# Fitting a nanobody to a helical face of a Roadblock/LAMTOR2 protein

How do you bind a surface where small nonpolar patches sit among long, charged side chains? That is the problem posed by this Roadblock/LAMTOR2 domain-containing protein from Eubacteriales. The helices at the site present leucine, valine and alanine alongside glutamate and lysine, so a binder has to cover the greasy parts without stranding a charge away from water.

Target sequence: MIVSEEMKSVIKLITELDGYKCHGLVNYKKGVSALNEDSNPTDQSNFFPQQCTSIINTLFSSLKNLNGGTPNKLIVESSNMTMLIAIVNDTYFCGIGLEPNIDYQKASLALETLRKAIKLQY

Starting nanobody (VHH): QVKLEESGGGSVQAGGSLRLSCAASGHTEDPFLMGWFRQVPGKEREGVARILLDFDLTWYADSVRDRFTISQDNAKNTVYLQMNSLKLEDTAIYYCTLLASSSSSSGPSYLVWGQGTQVTVSS

Predicted structure:
Amino acid sequence: MIVSEEMKSVIKLITELDGYKCHGLVNYKKGVSALNEDSNPTDQSNFFPQQCTSIINTLFSSLKNLNGGTPNKLIVESSNMTMLIAIVNDTYFCGIGLEPNIDYQKASLALETLRKAIKLQY
Amino acid sequence: QVKLEESGGGSVQAGGSLRLSCAASGHTEDPFLMGWFRQVPGKEREGVARILLDFDLTWYADSVRDRFTISQDNAKNTVYLQMNSLKLEDTAIYYCTLLASSSSSSGPSYLVWGQGTQVTVSS
């Protein structure tokens, strides 16, 4: 994936959030990271592409069986992190990993902004 | 339809200051990402400063950090770029931008551009 200036700007905001741990952009058709740079630590972080892809595909199937439409957003609160995922389209999702037990309202809005920036091209 | 109205460009001597303004109208989507790009003729546009309006979160290009400040008047849907300690290399056309989407969260996104305002820094 080509990372636009708009995406870079929003990713920088995300990396400066309180409680930030990681972020990712994933091609869930392939189960791989869609970020193709590795020399800028503020633009790149670990995000579990294969594991998140499996979860997202299961949500698509489950919602289809329930006539619930398509998944749009996922929030997972665990003992050691909060994970926010936004579905961009039928190919990509983006996400933020945060420390547990924090107010993630700003992170949620930054993630929505990243989704919009990706949709400029994809 | 979102519309951007820019003002504040002009000529100034090196070391001087200018303040650009950009007012957005006809747009109500949340969150708003607004900011400034600049372009020297013959070169690619470069991001200068950005602000996420609802949260007053800002960031800057390294070349302008500590000299430029982006701010907002939330009541007027207006952003400002205060440009201090201007250098010859700051000479460019400055464009206001806004990231927008259709009224549906599943719809496409688009980037609204202002008409551009010339900033010229002379020695």
């Amino acid at each position: 994936m080509i990372v636009s200036e708009e995406m870079k700007s929003v990713i920088k905001l995300i990396t400066e959030l309180d409680g930030y741990k990681c972020h990712g952009l994933v091609n869930y058709k392939k189960g791989v990271s869609a970020l193709n740079e590795d020399s800028n630590p503020t633009d790149q972080s670990n995000f579990f592409p294969q594991q998140c892809t499996s979860i997202i595909n299961t949500l698509f199937s489950s919602l289809k069986n329930l006539n619930g439409g398509t998944p749009n957003k996922l929030i997972v609160e665990s003992s050691n992190m909060t994970m926010l995922i936004a579905i961009v389209n039928d190919t990509y999702f983006c996400g933020i990993g945060l420390e547990p037990n924090i107010d993630y309202q700003k992170a949620s809005l930054a993630l929505e902004t990243l989704r919009k920036a990706i949709k400029l091209q994809y | 339809q979102v519309k951007l109205e820019e003002s504040g460009g002009g000529s100034v001597q090196a070391g001087g200051s200018l303040r650009l303004s950009c007012a957005a109208s006809g747009h109500t989507e949340d969150p708003f990402l607004m900011g400034w790009f600049r372009q020297v003729p013959g070169k690619e546009r470069e991001g200068v400063a950005r602000i996420l309006l609802d949260f007053d979160l800002t960031w800057y290009a390294d070349s302008v950090r500590d000299r430029f400040t982006i701010s907002q008047d939330n009541a007027k849907n207006t952003v400002y770029l205060q440009m201090n300690s201007l250098k010859l290399e700051d000479t460019a056309i400055y464009y206001c931008t806004l990231l927008a989407s259709s009224s549906s969260s599943s719809g496409p996104s688009y980037l609204v551009w202002g008409q551009g305002t010339q900033v010229t820094v002379s020695s």

Everything said here about structures and binding comes from computational prediction, with no experimental measurement behind it. Residues are numbered sequentially along each chain, without an antibody numbering scheme. Each round mutates the template, meaning the best design so far, and is compared with it. Mutations are always in the nanobody.

## CDR3 and the target's C-terminal helix

Round 1 tries Y110V in CDR3, and the variant ranks far lower than the starting template. Y110 only grazes the target's L120, yet with valine the nanobody has no reliably predicted position on the target. So small a contact does not explain the loss. One possibility is that the tyrosine supports the shape of the loop.

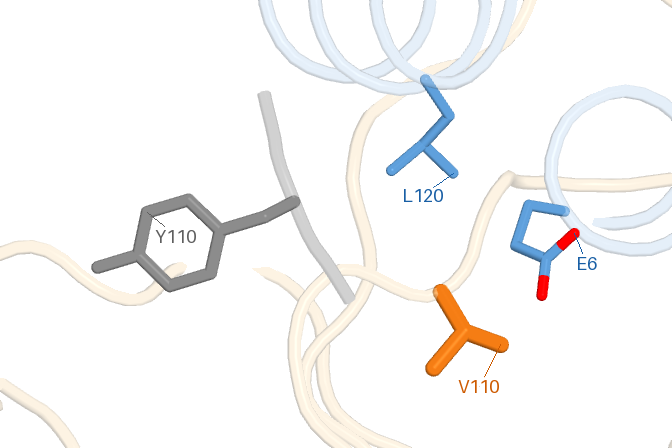
Y110V overlaid on the template's pose near target E6 and L120, with the old side chain in gray, the new one in orange and target residues in blue. Dashes in these pictures mark polar contacts in a single prediction; the text goes by what most predictions agree on, which may be fewer bonds.

Round 2 makes L99R, also in CDR3, and predicted binding is much weaker. L99 rests against the target's A117 and L120, while the arginine variant cannot be placed with confidence. The likely cause is that this nonpolar patch offers a charged group nothing in return for its lost water. The starting design remains the template.

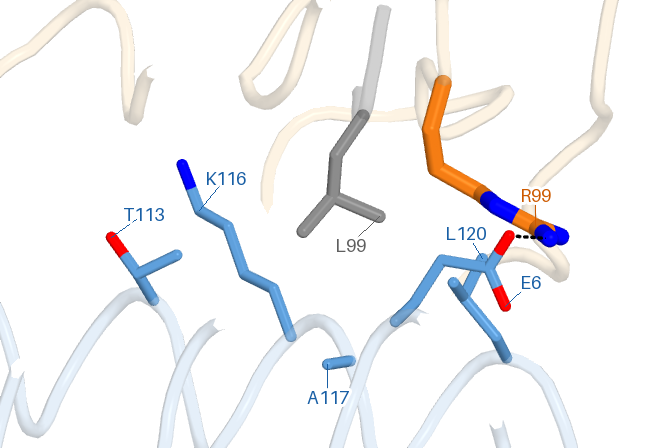
L99R beside target E6, T113, K116, A117 and L120.

## CDR2, CDR3 and the charged rim

Round 3 combines L57K in CDR2 with S101T in CDR3, and the pair ranks higher. L57 made only glancing contact with the target's L13, whereas K57 forms a salt bridge with the target's E16. T101 lies against target K116, as serine did, and the nanobody's E29 gains a salt bridge to that lysine.

Trading an underused leucine for a charge pair is a plausible source of the gain, but neither mutation is tested alone. L57K/S101T becomes the template.

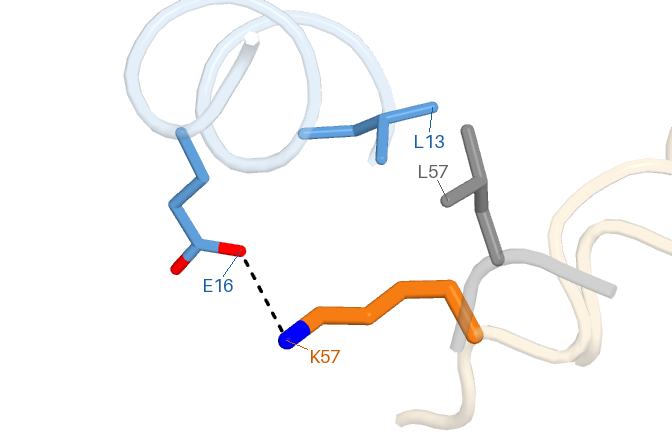
L57K with target L13 and E16.

With S106G in round 4, the ranking is about the same. Serine and glycine at this CDR3 position both just brush the target's K119, suggesting that the hydroxyl contributes little. The nanobody's P31 picks up a contact with target T113 to no clear benefit, and the mutation is not kept.

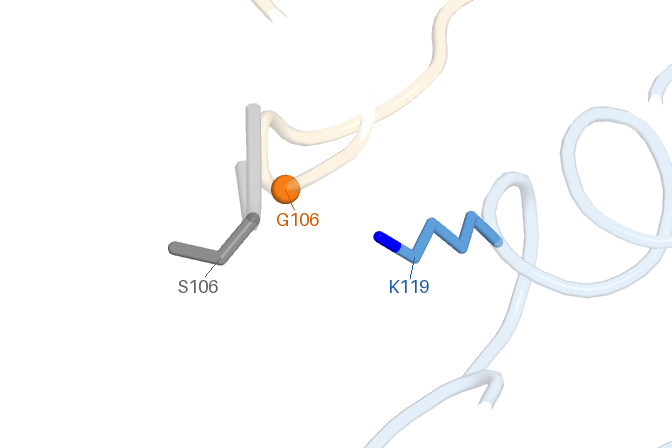
S106G next to target K119.

Round 5 tests L52S/S109Q, which is expected to be a much weaker binder. In the template, L52 of CDR2 sits against target L13. S109 of CDR3 hydrogen-bonds to the backbone of target K116, shares a backbone-to-backbone hydrogen bond with K119, and nestles against K119 and L120.

The variant has no dependable binding geometry. Lost nonpolar contact at 52 or crowding at 109 could each be responsible, and this round cannot separate them.

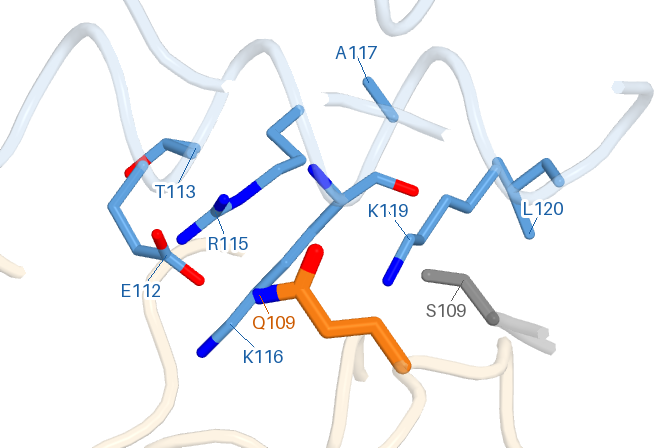
S109Q overlaid on the template's pose, with target E112, T113, R115, K116, A117, K119 and L120.

Round 6, T101Q, leaves predicted binding essentially unchanged. Glutamine leans on the target's K116 just as threonine does. Elsewhere, the nanobody's W59 gains contact with target L13, while its S109 loses the backbone hydrogen bond to target K119. Position 101 seems to accept neutral polar side chains of different lengths, and the template keeps threonine.

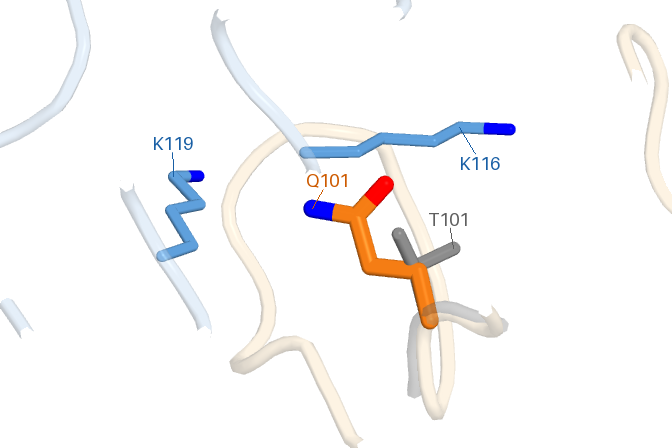
T101Q alongside target K116 and K119.

Round 7 introduces S109A, and the design ranks lower. Alanine still touches the target's K119, but the hydrogen bonds to K116 and K119 are gone, as is the contact with L120. Alanine is serine without the hydroxyl, so that group probably both bonds to the target and holds the loop where the two backbones can pair.

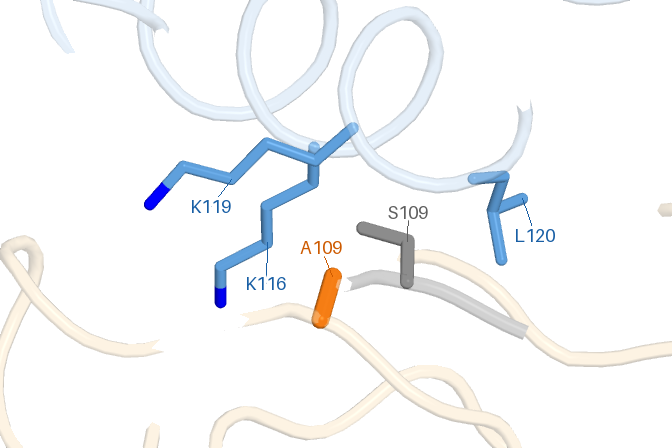
S109A with target K116, K119 and L120.

## The loops around target K116 and L120

In round 8 the mutation is Y110N, and predicted binding is weaker. The tyrosine's light touch on target L120 gives way to an uncertain placement of the whole nanobody. A polar replacement has now lost ground as well as a branched nonpolar one, which hints that the ring matters in a way the target contacts do not show.

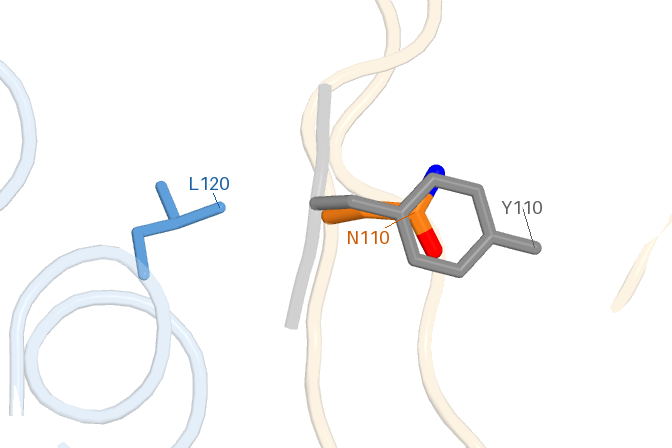
Y110N near target L120.

Round 9 pairs F32W in CDR1 with S109D, and the result ranks lower. F32 lies against target K116 in the template, and S109 bonds to that residue's backbone. No trustworthy complex emerges for the variant. Tryptophan may be too bulky, or aspartate, which normally cannot donate a side-chain hydrogen bond, may be a poor substitute for serine. Both could be true.

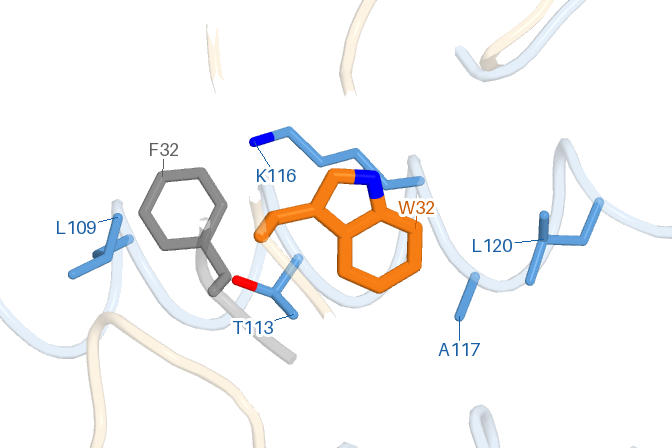
F32W among target L109, T113, K116, A117 and L120.

D56G/L111D, in round 10, is expected to be a weaker binder. D56 in CDR2 has no consistent contact with the target, while L111 in CDR3 rests on target L120. The variant's position is too uncertain to assign new contacts. A carboxylate is a poor partner for leucine, but glycine could also loosen CDR2, so the cause stays open.

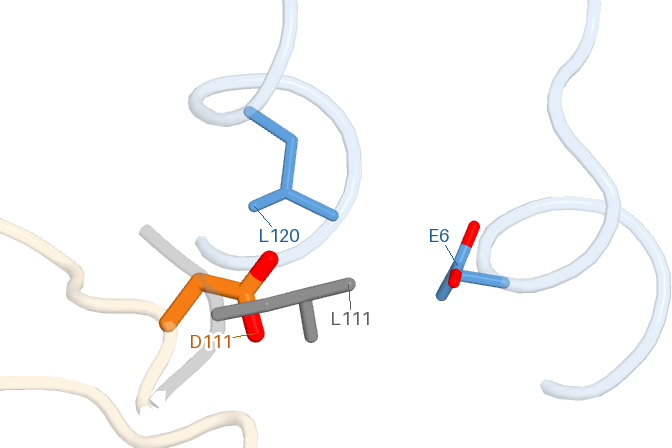
L111D overlaid on the template's pose, with target E6 and L120.

Round 11 changes two neighbors, S109Q/Y110M, and ranks far below the template. The original pair supplies hydrogen bonds to the backbone of target K116 and K119, along with contact at L120. With both replaced, the prediction settles on no convincing arrangement. Both variants containing S109Q have fared badly, though each carries a second mutation that could account for it.

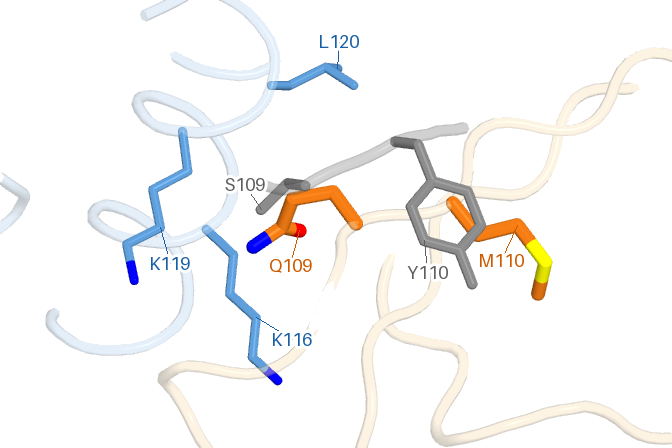
S109Q/Y110M with target K116, K119 and L120.

## The target's N-terminal helix and its neighbor

Round 12 makes L52R, and predicted binding is far weaker. L52 meets the target's L13 in a leucine-to-leucine contact, and the arginine variant has no reliable docked position. A long, charged side chain probably suits this nonpolar spot poorly in both size and chemistry. The template is still L57K/S101T.

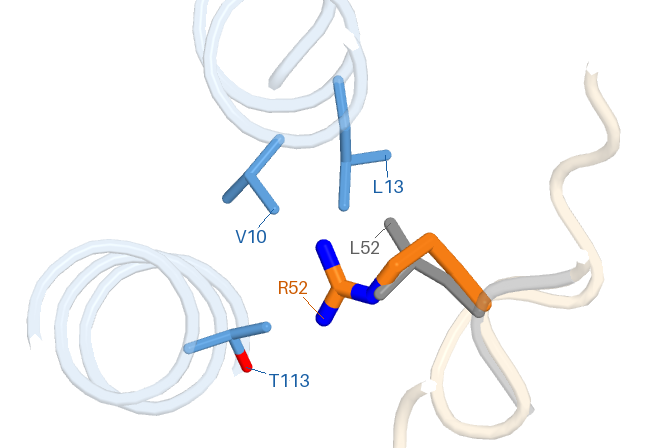
L52R overlaid on the template's pose, with target V10, L13 and T113.

Round 13 tries L99F, which ranks far higher. In this template, L99 contacts the target's K116, A117 and L120. Phenylalanine keeps L120 and reaches E6, spanning the two ends of the target chain. CDR1 adjusts too: F32 gains contact with target A117, and D30 replaces E29 as the salt-bridge partner of target K116.

A broad, uncharged ring plausibly fills the space between the helices better than leucine, and it can lie against the methylene groups of a glutamate. Given the arginine result in round 2, extra size alone seems insufficient. L99F joins the template.

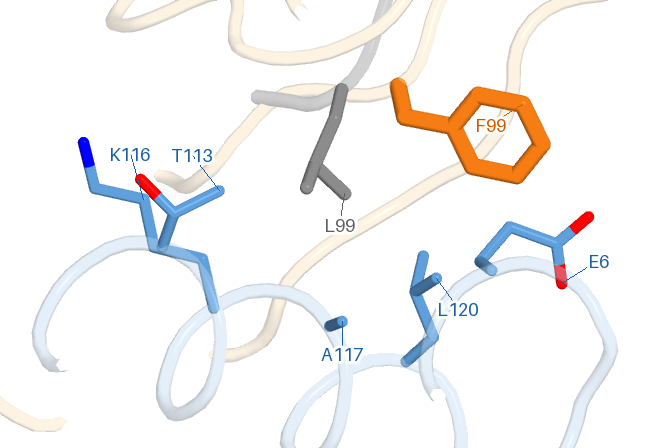
L99F with target E6, T113, K116, A117 and L120.

With L33I in round 14, predicted binding is stronger. Both isomers at this CDR1 position contact the target's E6, and the nanobody's L52 gains a contact with target S9. Isoleucine branches closer to the backbone, which may adjust how the neighboring side chains fit, although the contacts at 33 itself do not explain the gain. L33I is carried forward.

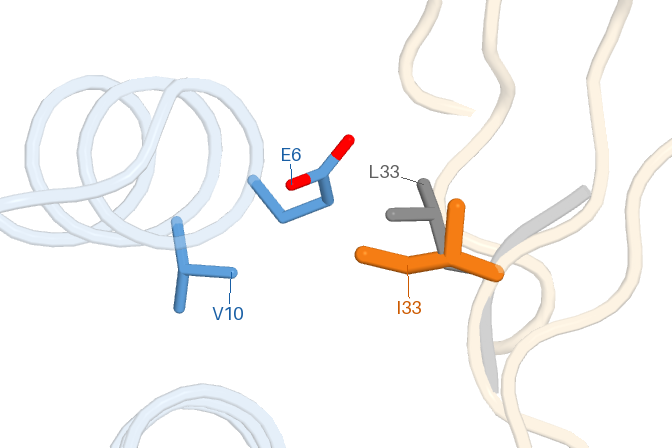
L33I beside target E6 and V10.

Round 15 tests F55I in CDR2, and the variant ranks much lower. F55 reaches across the site, touching target L13 on one helix and K106, L109 and A110 on the other. With isoleucine, the complex is no longer confidently modelled. Hydrophobicity is apparently not enough here, and the ring's reach and flat shape probably matter.

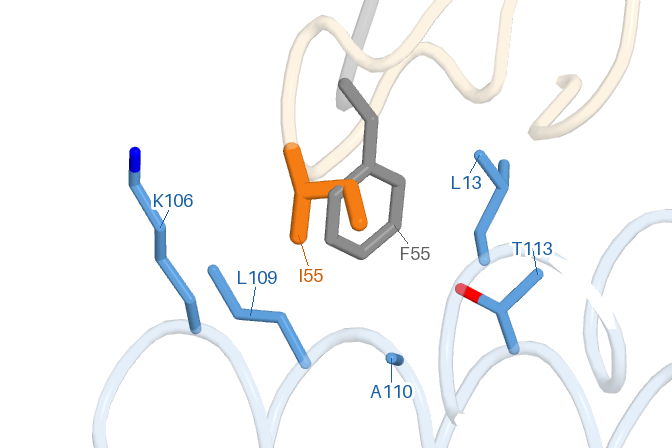
F55I among target L13, K106, L109, A110 and T113.

R50Y, the CDR2 mutation in round 16, is expected to give a far weaker binder. In the current template, R50 lies against target E5 and hydrogen-bonds to S9. Tyrosine touches S9 but makes neither of those interactions.

The effects spread. Nanobody residues L52, F55 and W59 gain contacts with target T113, L17 and L13, respectively, while F32, I33 and L52 lose theirs with target A117, E6 and S9. Arginine's long, hydrogen-bonding side chain may set the alignment of the interface, and the new contacts evidently do not compensate. R50 stays.

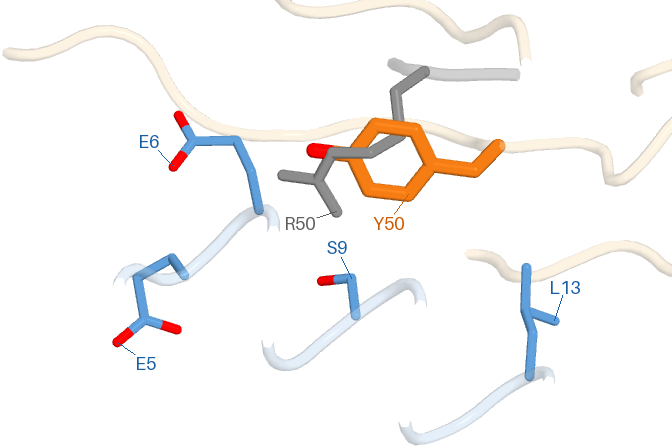
R50Y with target E5, E6, S9 and L13.

## CDR3 beside target L120

Round 17 makes Y110M on its own, and predicted binding is much weaker. Y110 still only skims target L120, and the methionine variant cannot be positioned reliably. Even a long, flexible nonpolar side chain does not replace the tyrosine. A role in supporting CDR3 would fit all three substitutions, but it remains an inference.

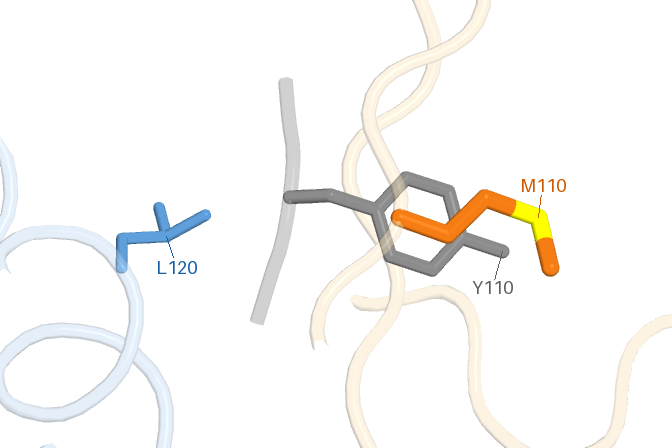
Y110M next to target L120.

## The whole interface

The best design is L33I/L57K/L99F/S101T. It ranks far higher than the starting nanobody, and its interface is predicted with confidence.

Final sequence: QVKLEESGGGSVQAGGSLRLSCAASGHTEDPFIMGWFRQVPGKEREGVARILLDFDKTWYADSVRDRFTISQDNAKNTVYLQMNSLKLEDTAIYYCTLFATSSSSSGPSYLVWGQGTQVTVSS

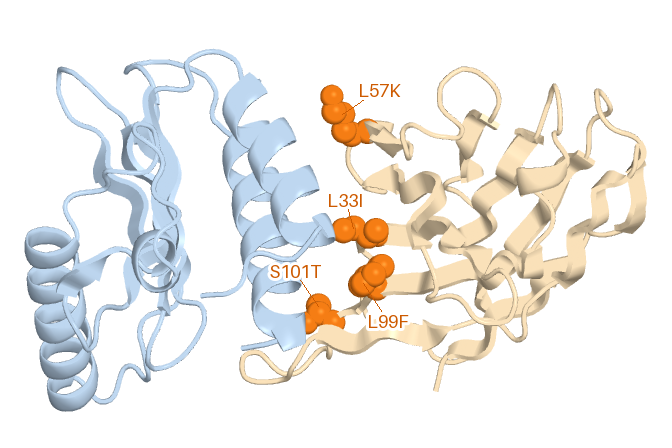
The final complex, with the target in pale blue, the nanobody in pale orange and the side chains changed by L33I/L57K/L99F/S101T as orange spheres.

The predictions favor a nonpolar center with aromatic rings spanning the target's helices: F55 between target L13 and the K106 to A110 stretch, and F99 between target E6 and L120. Around them, the nanobody's L52 covers target S9, V10 and L13, and its F32 covers target K116 and A117. Isoleucine is preferred to leucine at nanobody position 33.

At the rim, they favor matched polar partners. Single mutations support arginine at 50, facing target E5 and S9, and serine at 109, bonding to the backbone of target K116 and K119. Salt bridges from K57 to target E16 and from D30 to target K116 accompany improvements, though neither is isolated and K57 also lies near the like charge of target K12. There is some freedom at nanobody position 101 (threonine or glutamine) and 106 (serine or glycine).

The predictions argue against putting arginine at nanobody positions 52 or 99, trading the F55 ring for isoleucine, swapping R50 for tyrosine, or removing the S109 hydroxyl. They also favor leaving Y110 in place, however little of the target it touches.